Side-chain requirements for a minibinder against a Chloroflexota protein domain

The site on the gamma-butyrobetaine hydroxylase-like N-terminal domain-containing protein from Chloroflexota posed a mixed chemical problem. Its strands and loops exposed aliphatic and aromatic side chains beside charged and polar groups, so a binder had to cover nonpolar surface without stranding those groups away from water or a partner. The starting design was a helical minibinder of 70 residues.

Target sequence: MMTTGIGVNNVTIDGQNIHIEWNDGHKSEWTATSLRISCGCAQCVEEWSRRQLLDPASVPLDLKAEDYLMVGRYAVQFLWSDGHFTGIFPFDVLRDLCKCDVCKAEREDE

Starting design: GPSPAEIFEEVAKQALEALKENGSISAAREKFMDFLDENAKELEKYFGDEELEEIIEAWARFFKKILKKS

This is the structural model for those sequences.
Amino acid sequence: MMTTGIGVNNVTIDGQNIHIEWNDGHKSEWTATSLRISCGCAQCVEEWSRRQLLDPASVPLDLKAEDYLMVGRYAVQFLWSDGHFTGIFPFDVLRDLCKCDVCKAEREDE
Amino acid sequence: GPSPAEIFEEVAKQALEALKENGSISAAREKFMDFLDENAKELEKYFGDEELEEIIEAWARFFKKILKKS
């Protein structure tokens, strides 16, 4: 199997924050609430319309990621403290969600 | 065919149901194994056998935490 080139070296959960170190040395950080709201699974987003089914206001401000697991070299899956766990974040999707200044600048130069 | 994310979303739902109905990590794990067999051709495009076994073991840890909360 051929990897896509985007990989995750490390995932760290620090209270309400999630840190990812990418295989190119880049580092991303989100609040758990931010990633939970961005969940794209069929319970959170309607497949055809892409309308958000999840009410962002229903996500607690003190939400935590209680665990994670690596789905091969493809994705990360989180167990959220609200009991949601069906969301799977492919590595390329997670990288596109990075809000750091470098990633934002790269999107603007497109 | 379904994406790997769609495949594993469905597995998670079915394994959780088995976990809740039986209170058994073994039952949930068996559901994973059945689902992997049903989807073997699609999954082999992305994962080797060793990677799939690692995923199964990681999900066992996940399910232990779910059971402790119930």

All structures and binding outcomes here came from computation, and none was measured. A script chose the mutations, and each variant was built on and compared with the working design, the best one up to that point.

The first variant carried A5F in helix 1, where the binder's Ala5 lay against target Tyr74 and Ile88. Predicted affinity was higher, and this became the working design. Phe5 kept both neighbours and also reached target Ala75 and Pro90, while binder Tyr46 gained a backbone hydrogen bond to target Tyr74. The ring probably covered a nonpolar patch too broad for a methyl group.

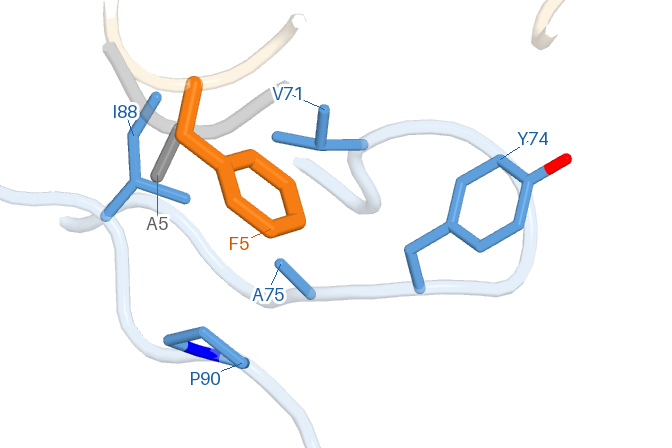
A5F is shown with the old side chain in gray, the new one in orange, and target Val71, Tyr74, Ala75, Ile88 and Pro90 in blue. These views use one predicted model apiece and draw its polar contacts as dashes; a bond that most other predictions lack is treated as absent in the text.

E9V and Y46I replaced Glu9, which rested on target Cys41, and Tyr46, whose backbone bonded to target Tyr74. Predicted affinity was far lower. The binder could not be placed reliably, which left no new contacts to interpret and no way to apportion the loss.

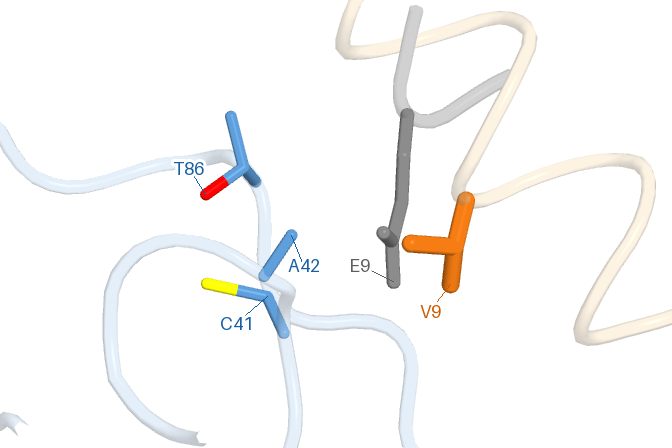
E9V is shown beside target Cys41, Ala42 and Thr86.

E9M changed the same glutamate, together with R61K in helix 3. Binder Arg61 had formed a salt bridge with target Asp67 and a hydrogen bond to the backbone of target Tyr68. The pair gave much lower predicted affinity and no dependable model of the complex. Lysine keeps the charge but lacks arginine's broad array of hydrogen-bond donors, which may have mattered, although E9M could also have been responsible.

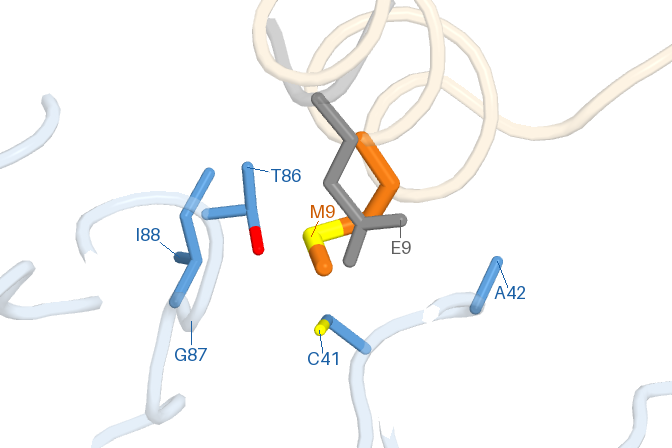
E9M is shown with target Cys41, Ala42, Thr86 and Ile88.

R61Y altered the link to target Asp67 and Tyr68 on its own. Predicted affinity was lower. Tyr61 only grazed Asp67, and both the salt bridge and the hydrogen bond were gone, suggesting that a neutral ring could not stand in for arginine at this acidic edge.

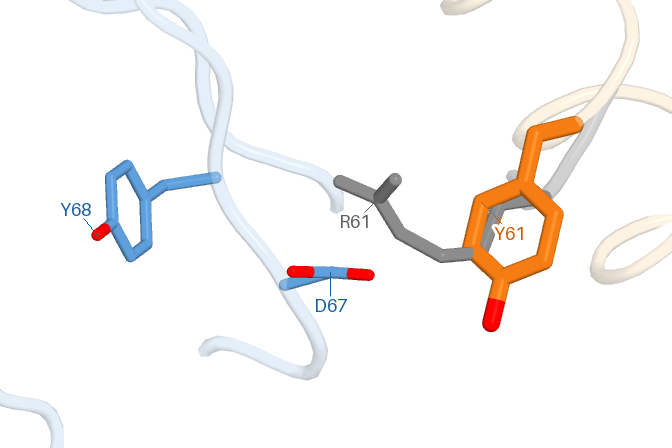
R61Y is shown next to target Asp67 and Tyr68.

R61Q replaced that arginine again, while I66S removed an isoleucine that lay on target Leu79 and Phe85. The result was far lower predicted affinity, with the binding geometry unresolved. Giving up a charge pair and a nonpolar contact together plausibly loosened helix 3.

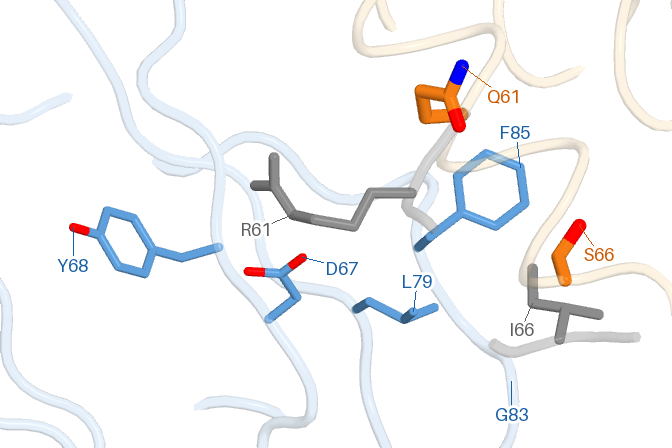
I66S and R61Q are shown with target Asp67, Tyr68, Leu79 and Phe85.

W59L exchanged a tryptophan that hydrogen-bonded to target Gln77 and touched target Phe85. Predicted affinity was essentially unchanged, and the mutation was not kept. Leu59 settled against target Leu69, and binder Phe62 picked up target Leu69 and Phe78. The new packing may have offset the lost hydrogen bond, or that bond may have contributed little.

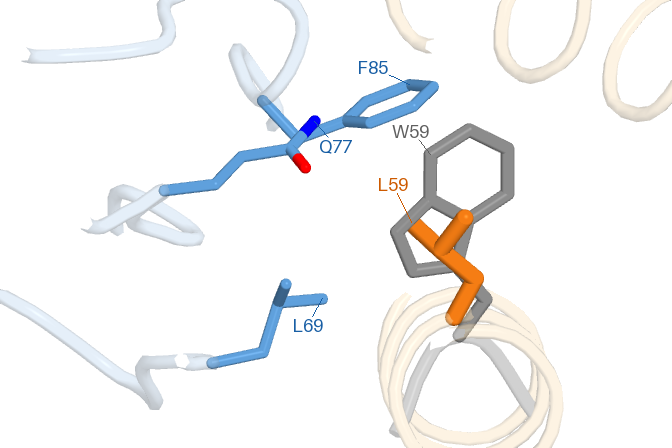
W59L is shown among target Leu69, Gln77 and Phe85.

F63K and K65F came together. Binder Phe63 had touched target Phe85, while binder Lys65 had paired with target Asp67, bonded to the backbone of Glu66 and lain along Leu79. Predicted affinity was much lower, and no credible bound arrangement emerged. A charge beside an aromatic patch and a ring beside acidic groups were both plausible mismatches.

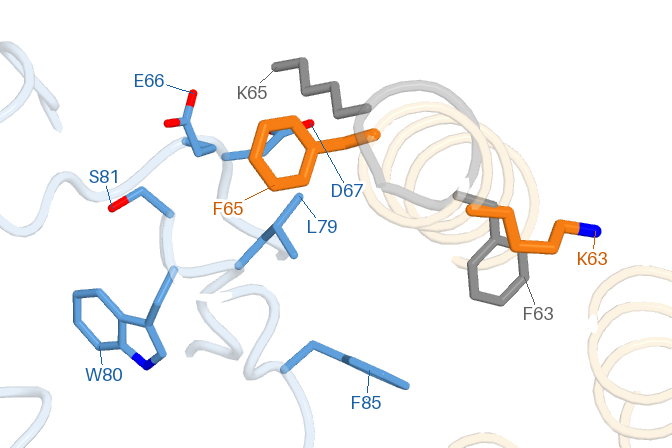
K65F and F63K are shown with target Glu66, Asp67, Leu79 and Phe85.

F5Y added a hydroxyl to the ring seated on target Tyr74, Ala75, Ile88 and Pro90, and E9R reversed the charge beside target Cys41. This variant had lower predicted affinity. Both new residues kept those same neighbours, so the contacts did not explain the decline.

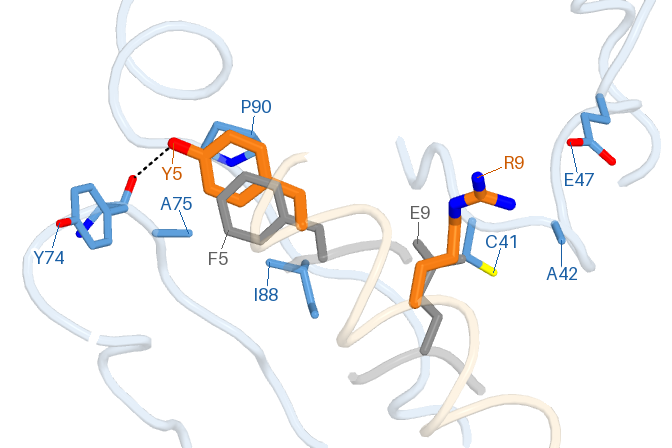
F5Y and E9R are shown with target Cys41, Glu47, Tyr74, Ile88 and Pro90.

A12W enlarged an alanine that sat against target Phe85 and Thr86, and R61N removed the arginine paired with target Asp67. Predicted affinity came out far lower, and the binder's position was too uncertain to assign contacts. Crowding by tryptophan may have compounded the loss of the arginine.

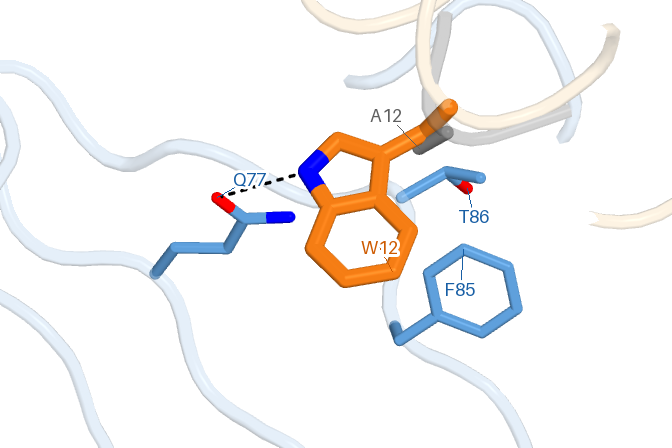
A12W is shown beside target Gln77, Phe85 and Thr86.

L16M changed a helix 1 leucine in contact with target Phe85. Predicted affinity stayed about level, and the working design retained leucine. Met16 met the same ring, as might be expected of a nonpolar side chain of similar size.

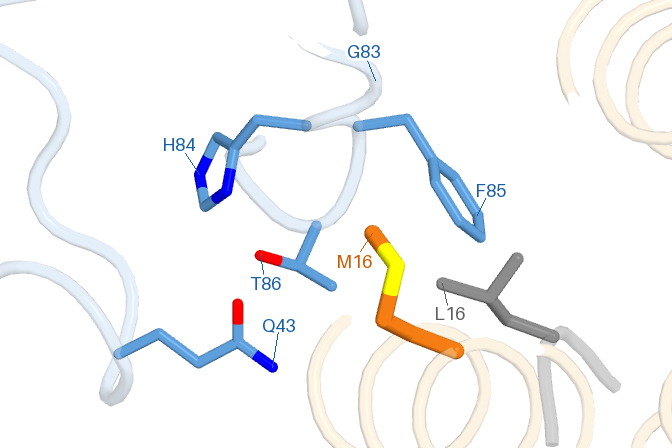
L16M is shown with target Gln43, His84, Phe85 and Thr86.

F63W enlarged the ring next to target Phe85, while K69S removed a lysine that paired with target Glu66 and bonded to the backbone of target Ser81. There was no appreciable change in predicted affinity, and neither mutation was adopted. Trp63 still touched Phe85, whereas Ser69 made no lasting contact. The lysine's bonds were perhaps dispensable, unless the larger ring compensated for them.

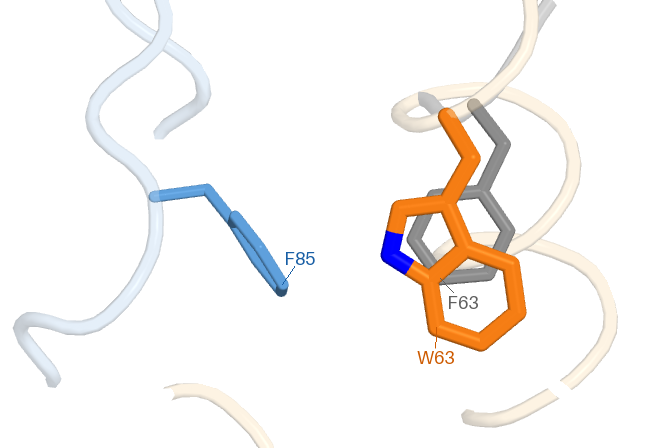
F63W is shown against target Phe85.

E6R and A58G followed. Binder Glu6 had no stable partner, though it had lain near the like-charged target Glu47 in the starting design, and binder Ala58 rested on target Leu69. Predicted affinity was higher, and both mutations joined A5F in the working design. Arg6 formed a salt bridge with Glu47, Gly58 only brushed Leu69, and binder Phe62 gained target Leu69 and Phe78. Charge complementarity was a likely reason, but glycine may also have let helix 3 settle differently.

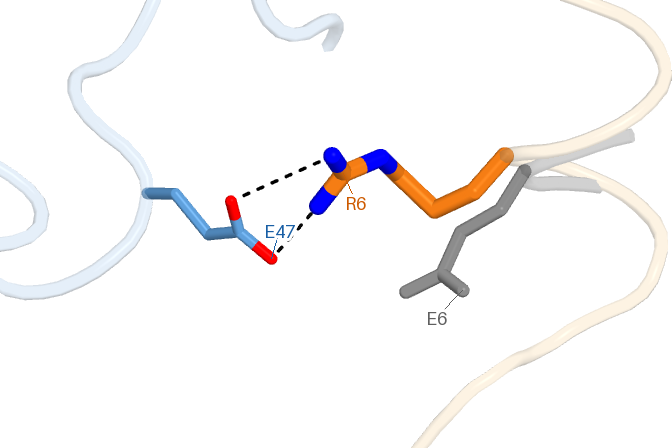
E6R is shown next to target Glu47.

A12F replaced the small binder residue facing target Phe85. Predicted affinity was lower, even though Phe12 reached target Gln77 and Thr86 as well as Phe85. The longer reach did not explain a loss, but a space too tight for a ring would fit both this result and the variant containing A12W.

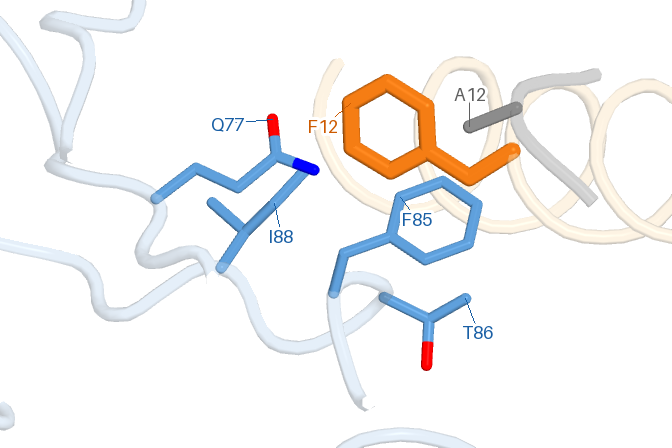
A12F is shown among target Gln77, Phe85, Thr86 and Ile88.

R6E reverted the arginine paired with target Glu47, and K13R changed a lysine that skimmed target Gln43 and Phe85. Lower predicted affinity resulted. Glu6 had no persistent contact, Arg13 remained marginal, and binder Glu9 lost its hydrogen bond to the backbone of target Ala42. Since Gly58 was still present, this supported a contribution from Arg6, although K13R prevented a clean test.

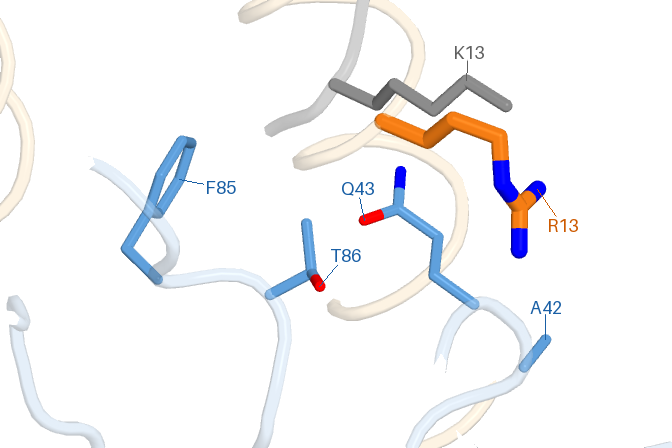
K13R is shown with target Ala42, Gln43, Phe85 and Thr86.

Y46I and W59S removed aromatic side chains. Binder Tyr46 had lain against target Met2 and Tyr74, and binder Trp59 had bonded to target Gln77. Predicted affinity was far lower. Ile46 kept its packing and backbone bond with Tyr74 but lost Met2, and Ser59 scarcely reached target Leu69. Binder Phe5 and Phe62 also lost target Tyr74 and Phe85, respectively. Serine may have lacked the bulk that let leucine serve at position 59, but Y46I had also been part of an earlier large loss.

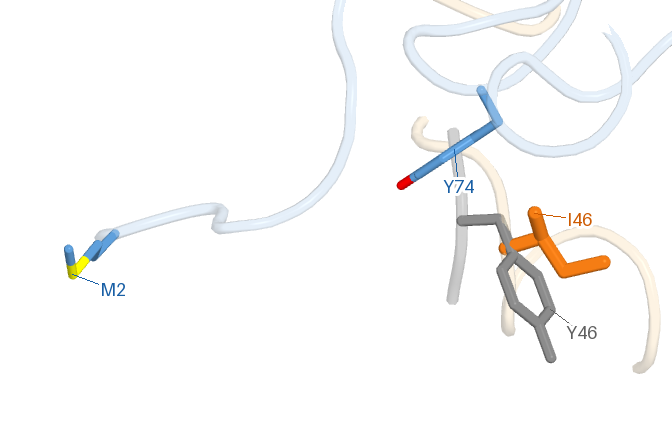
Y46I is shown beside target Met2 and Tyr74.

F8Y modified a ring resting on target Val71, and E51G removed a glutamate that touched target Gly72 and paired with Arg73. Predicted affinity was lower. Tyr8 added a hydrogen bond to target Gln77 and contact with Ile88, but Gly51 left the interface and binder Phe5 lost target Val71 and Ala75. Disturbed packing around Phe5, or a flexible glycine in helix 3, may have outweighed the new bond.

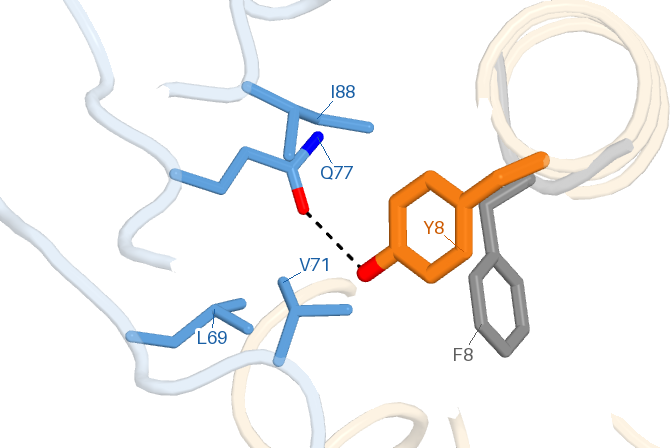
F8Y is shown with target Leu69, Val71, Gln77 and Ile88.

F47V shortened a loop residue that covered target Val71, Gly72 and Tyr74, and G58L enlarged the glycine at the fringe of target Leu69. This combination had much lower predicted affinity. Leu58 made contact with Leu69, but Val47 hardly reached the target and binder Tyr46 lost its hold on Tyr74. The missing ring may have unseated the loop, or leucine may have wedged the surfaces apart.

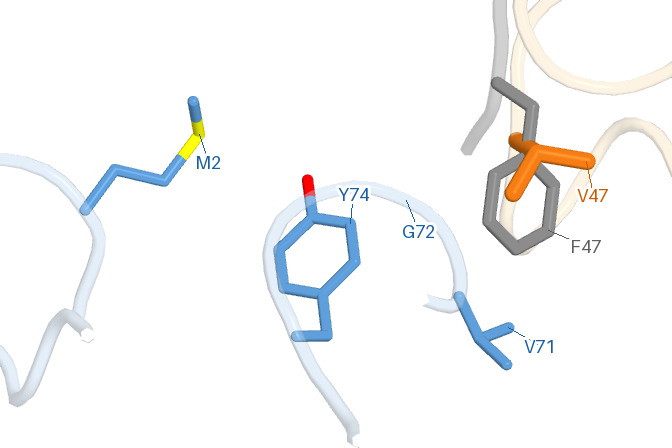
F47V is shown with target Met2, Val71, Gly72 and Tyr74.

E51A removed the partner of target Arg73, and I66Y replaced the isoleucine on target Leu79 and Phe85. Predicted affinity was far lower. Ala51 only skirted target Gly72, and Tyr66 gave up both nonpolar neighbours for a glancing contact with target Gly83. Tyrosine probably fitted poorly where the compact isoleucine had sat, though its effect was not separated from that of E51A.

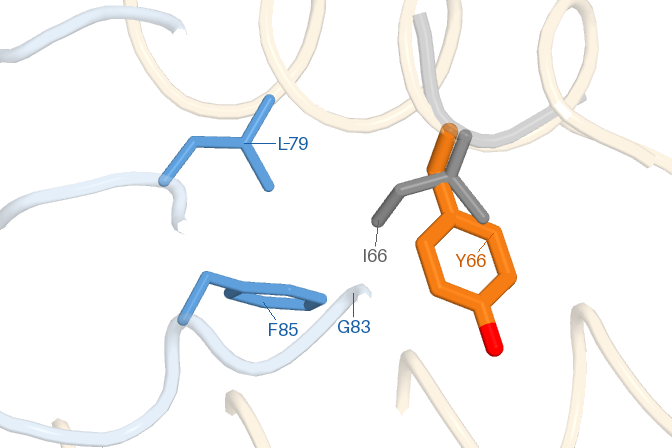
I66Y is shown near target Leu79, Gly83 and Phe85.

L16W enlarged the leucine on target Phe85, and F32A trimmed a helix 2 residue with no regular target contact. Predicted affinity was far higher, and both mutations entered the working design. Trp16 lay against Phe85, while Ala32 stayed out of the interface. Binder Arg6 gained a hydrogen bond to the backbone of target Gly40 but approached the like-charged Arg50, binder Phe47 reached target Met2, and binder Glu51 lost its salt bridge. The indole may have covered Phe85 more fully, and Ala32 may have allowed the helices to repack, but neither was tested alone.

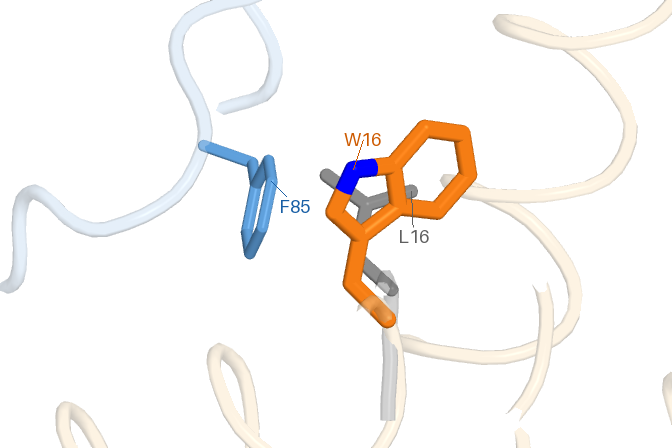
L16W is shown against target Phe85.

That variant was the best overall. It carried A5F, E6R, L16W, F32A and A58G, and its predicted affinity was far higher than that of the starting design, with a confidently modelled interface.

Final design: GPSPFRIFEEVAKQAWEALKENGSISAAREKAMDFLDENAKELEKYFGDEELEEIIEGWARFFKKILKKS

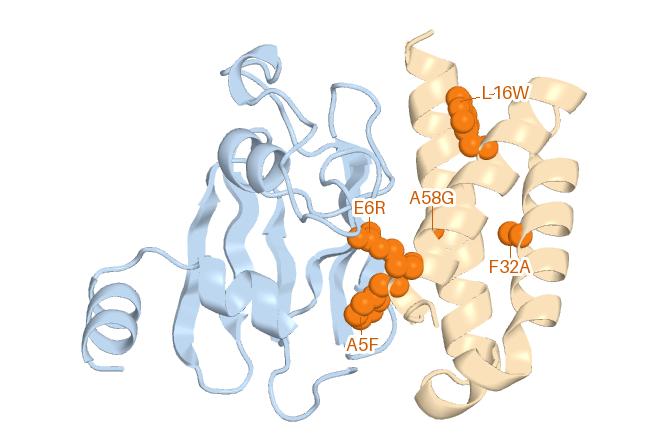
The whole final complex is shown with the target in pale blue, the binder in pale orange and the side chains that differ from the start as orange spheres.

Overall, the predictions favored aromatic cover for the target's nonpolar patches. Phenylalanine at binder position 5, the only gain traced to a single mutation, suited the surface around target Tyr74, Ile88 and Pro90, with binder Phe8, Tyr46 and Phe47 nearby. Around target Phe85, they favored binder Trp16, introduced with Ala32, alongside a small Ala12 and an aliphatic Ile66. Binder Phe62 spanned the target's strands but was never varied.

Among polar contacts, the predictions favored positive binder residues facing target Glu66 and Asp67, most clearly Arg61 and probably Lys65. They also preferred Arg6, introduced with Gly58, although target Glu47 was not among its partners in the final model. Leucine at position 59 was tolerated, as was losing Lys69 alongside F63W. The changes to avoid were a ring at position 12 and replacement of Arg61. On the weaker evidence of paired mutations, the predictions also disfavored replacing binder Glu9 or Ile66, putting a charge at position 63, and removing the rings at positions 46 and 47.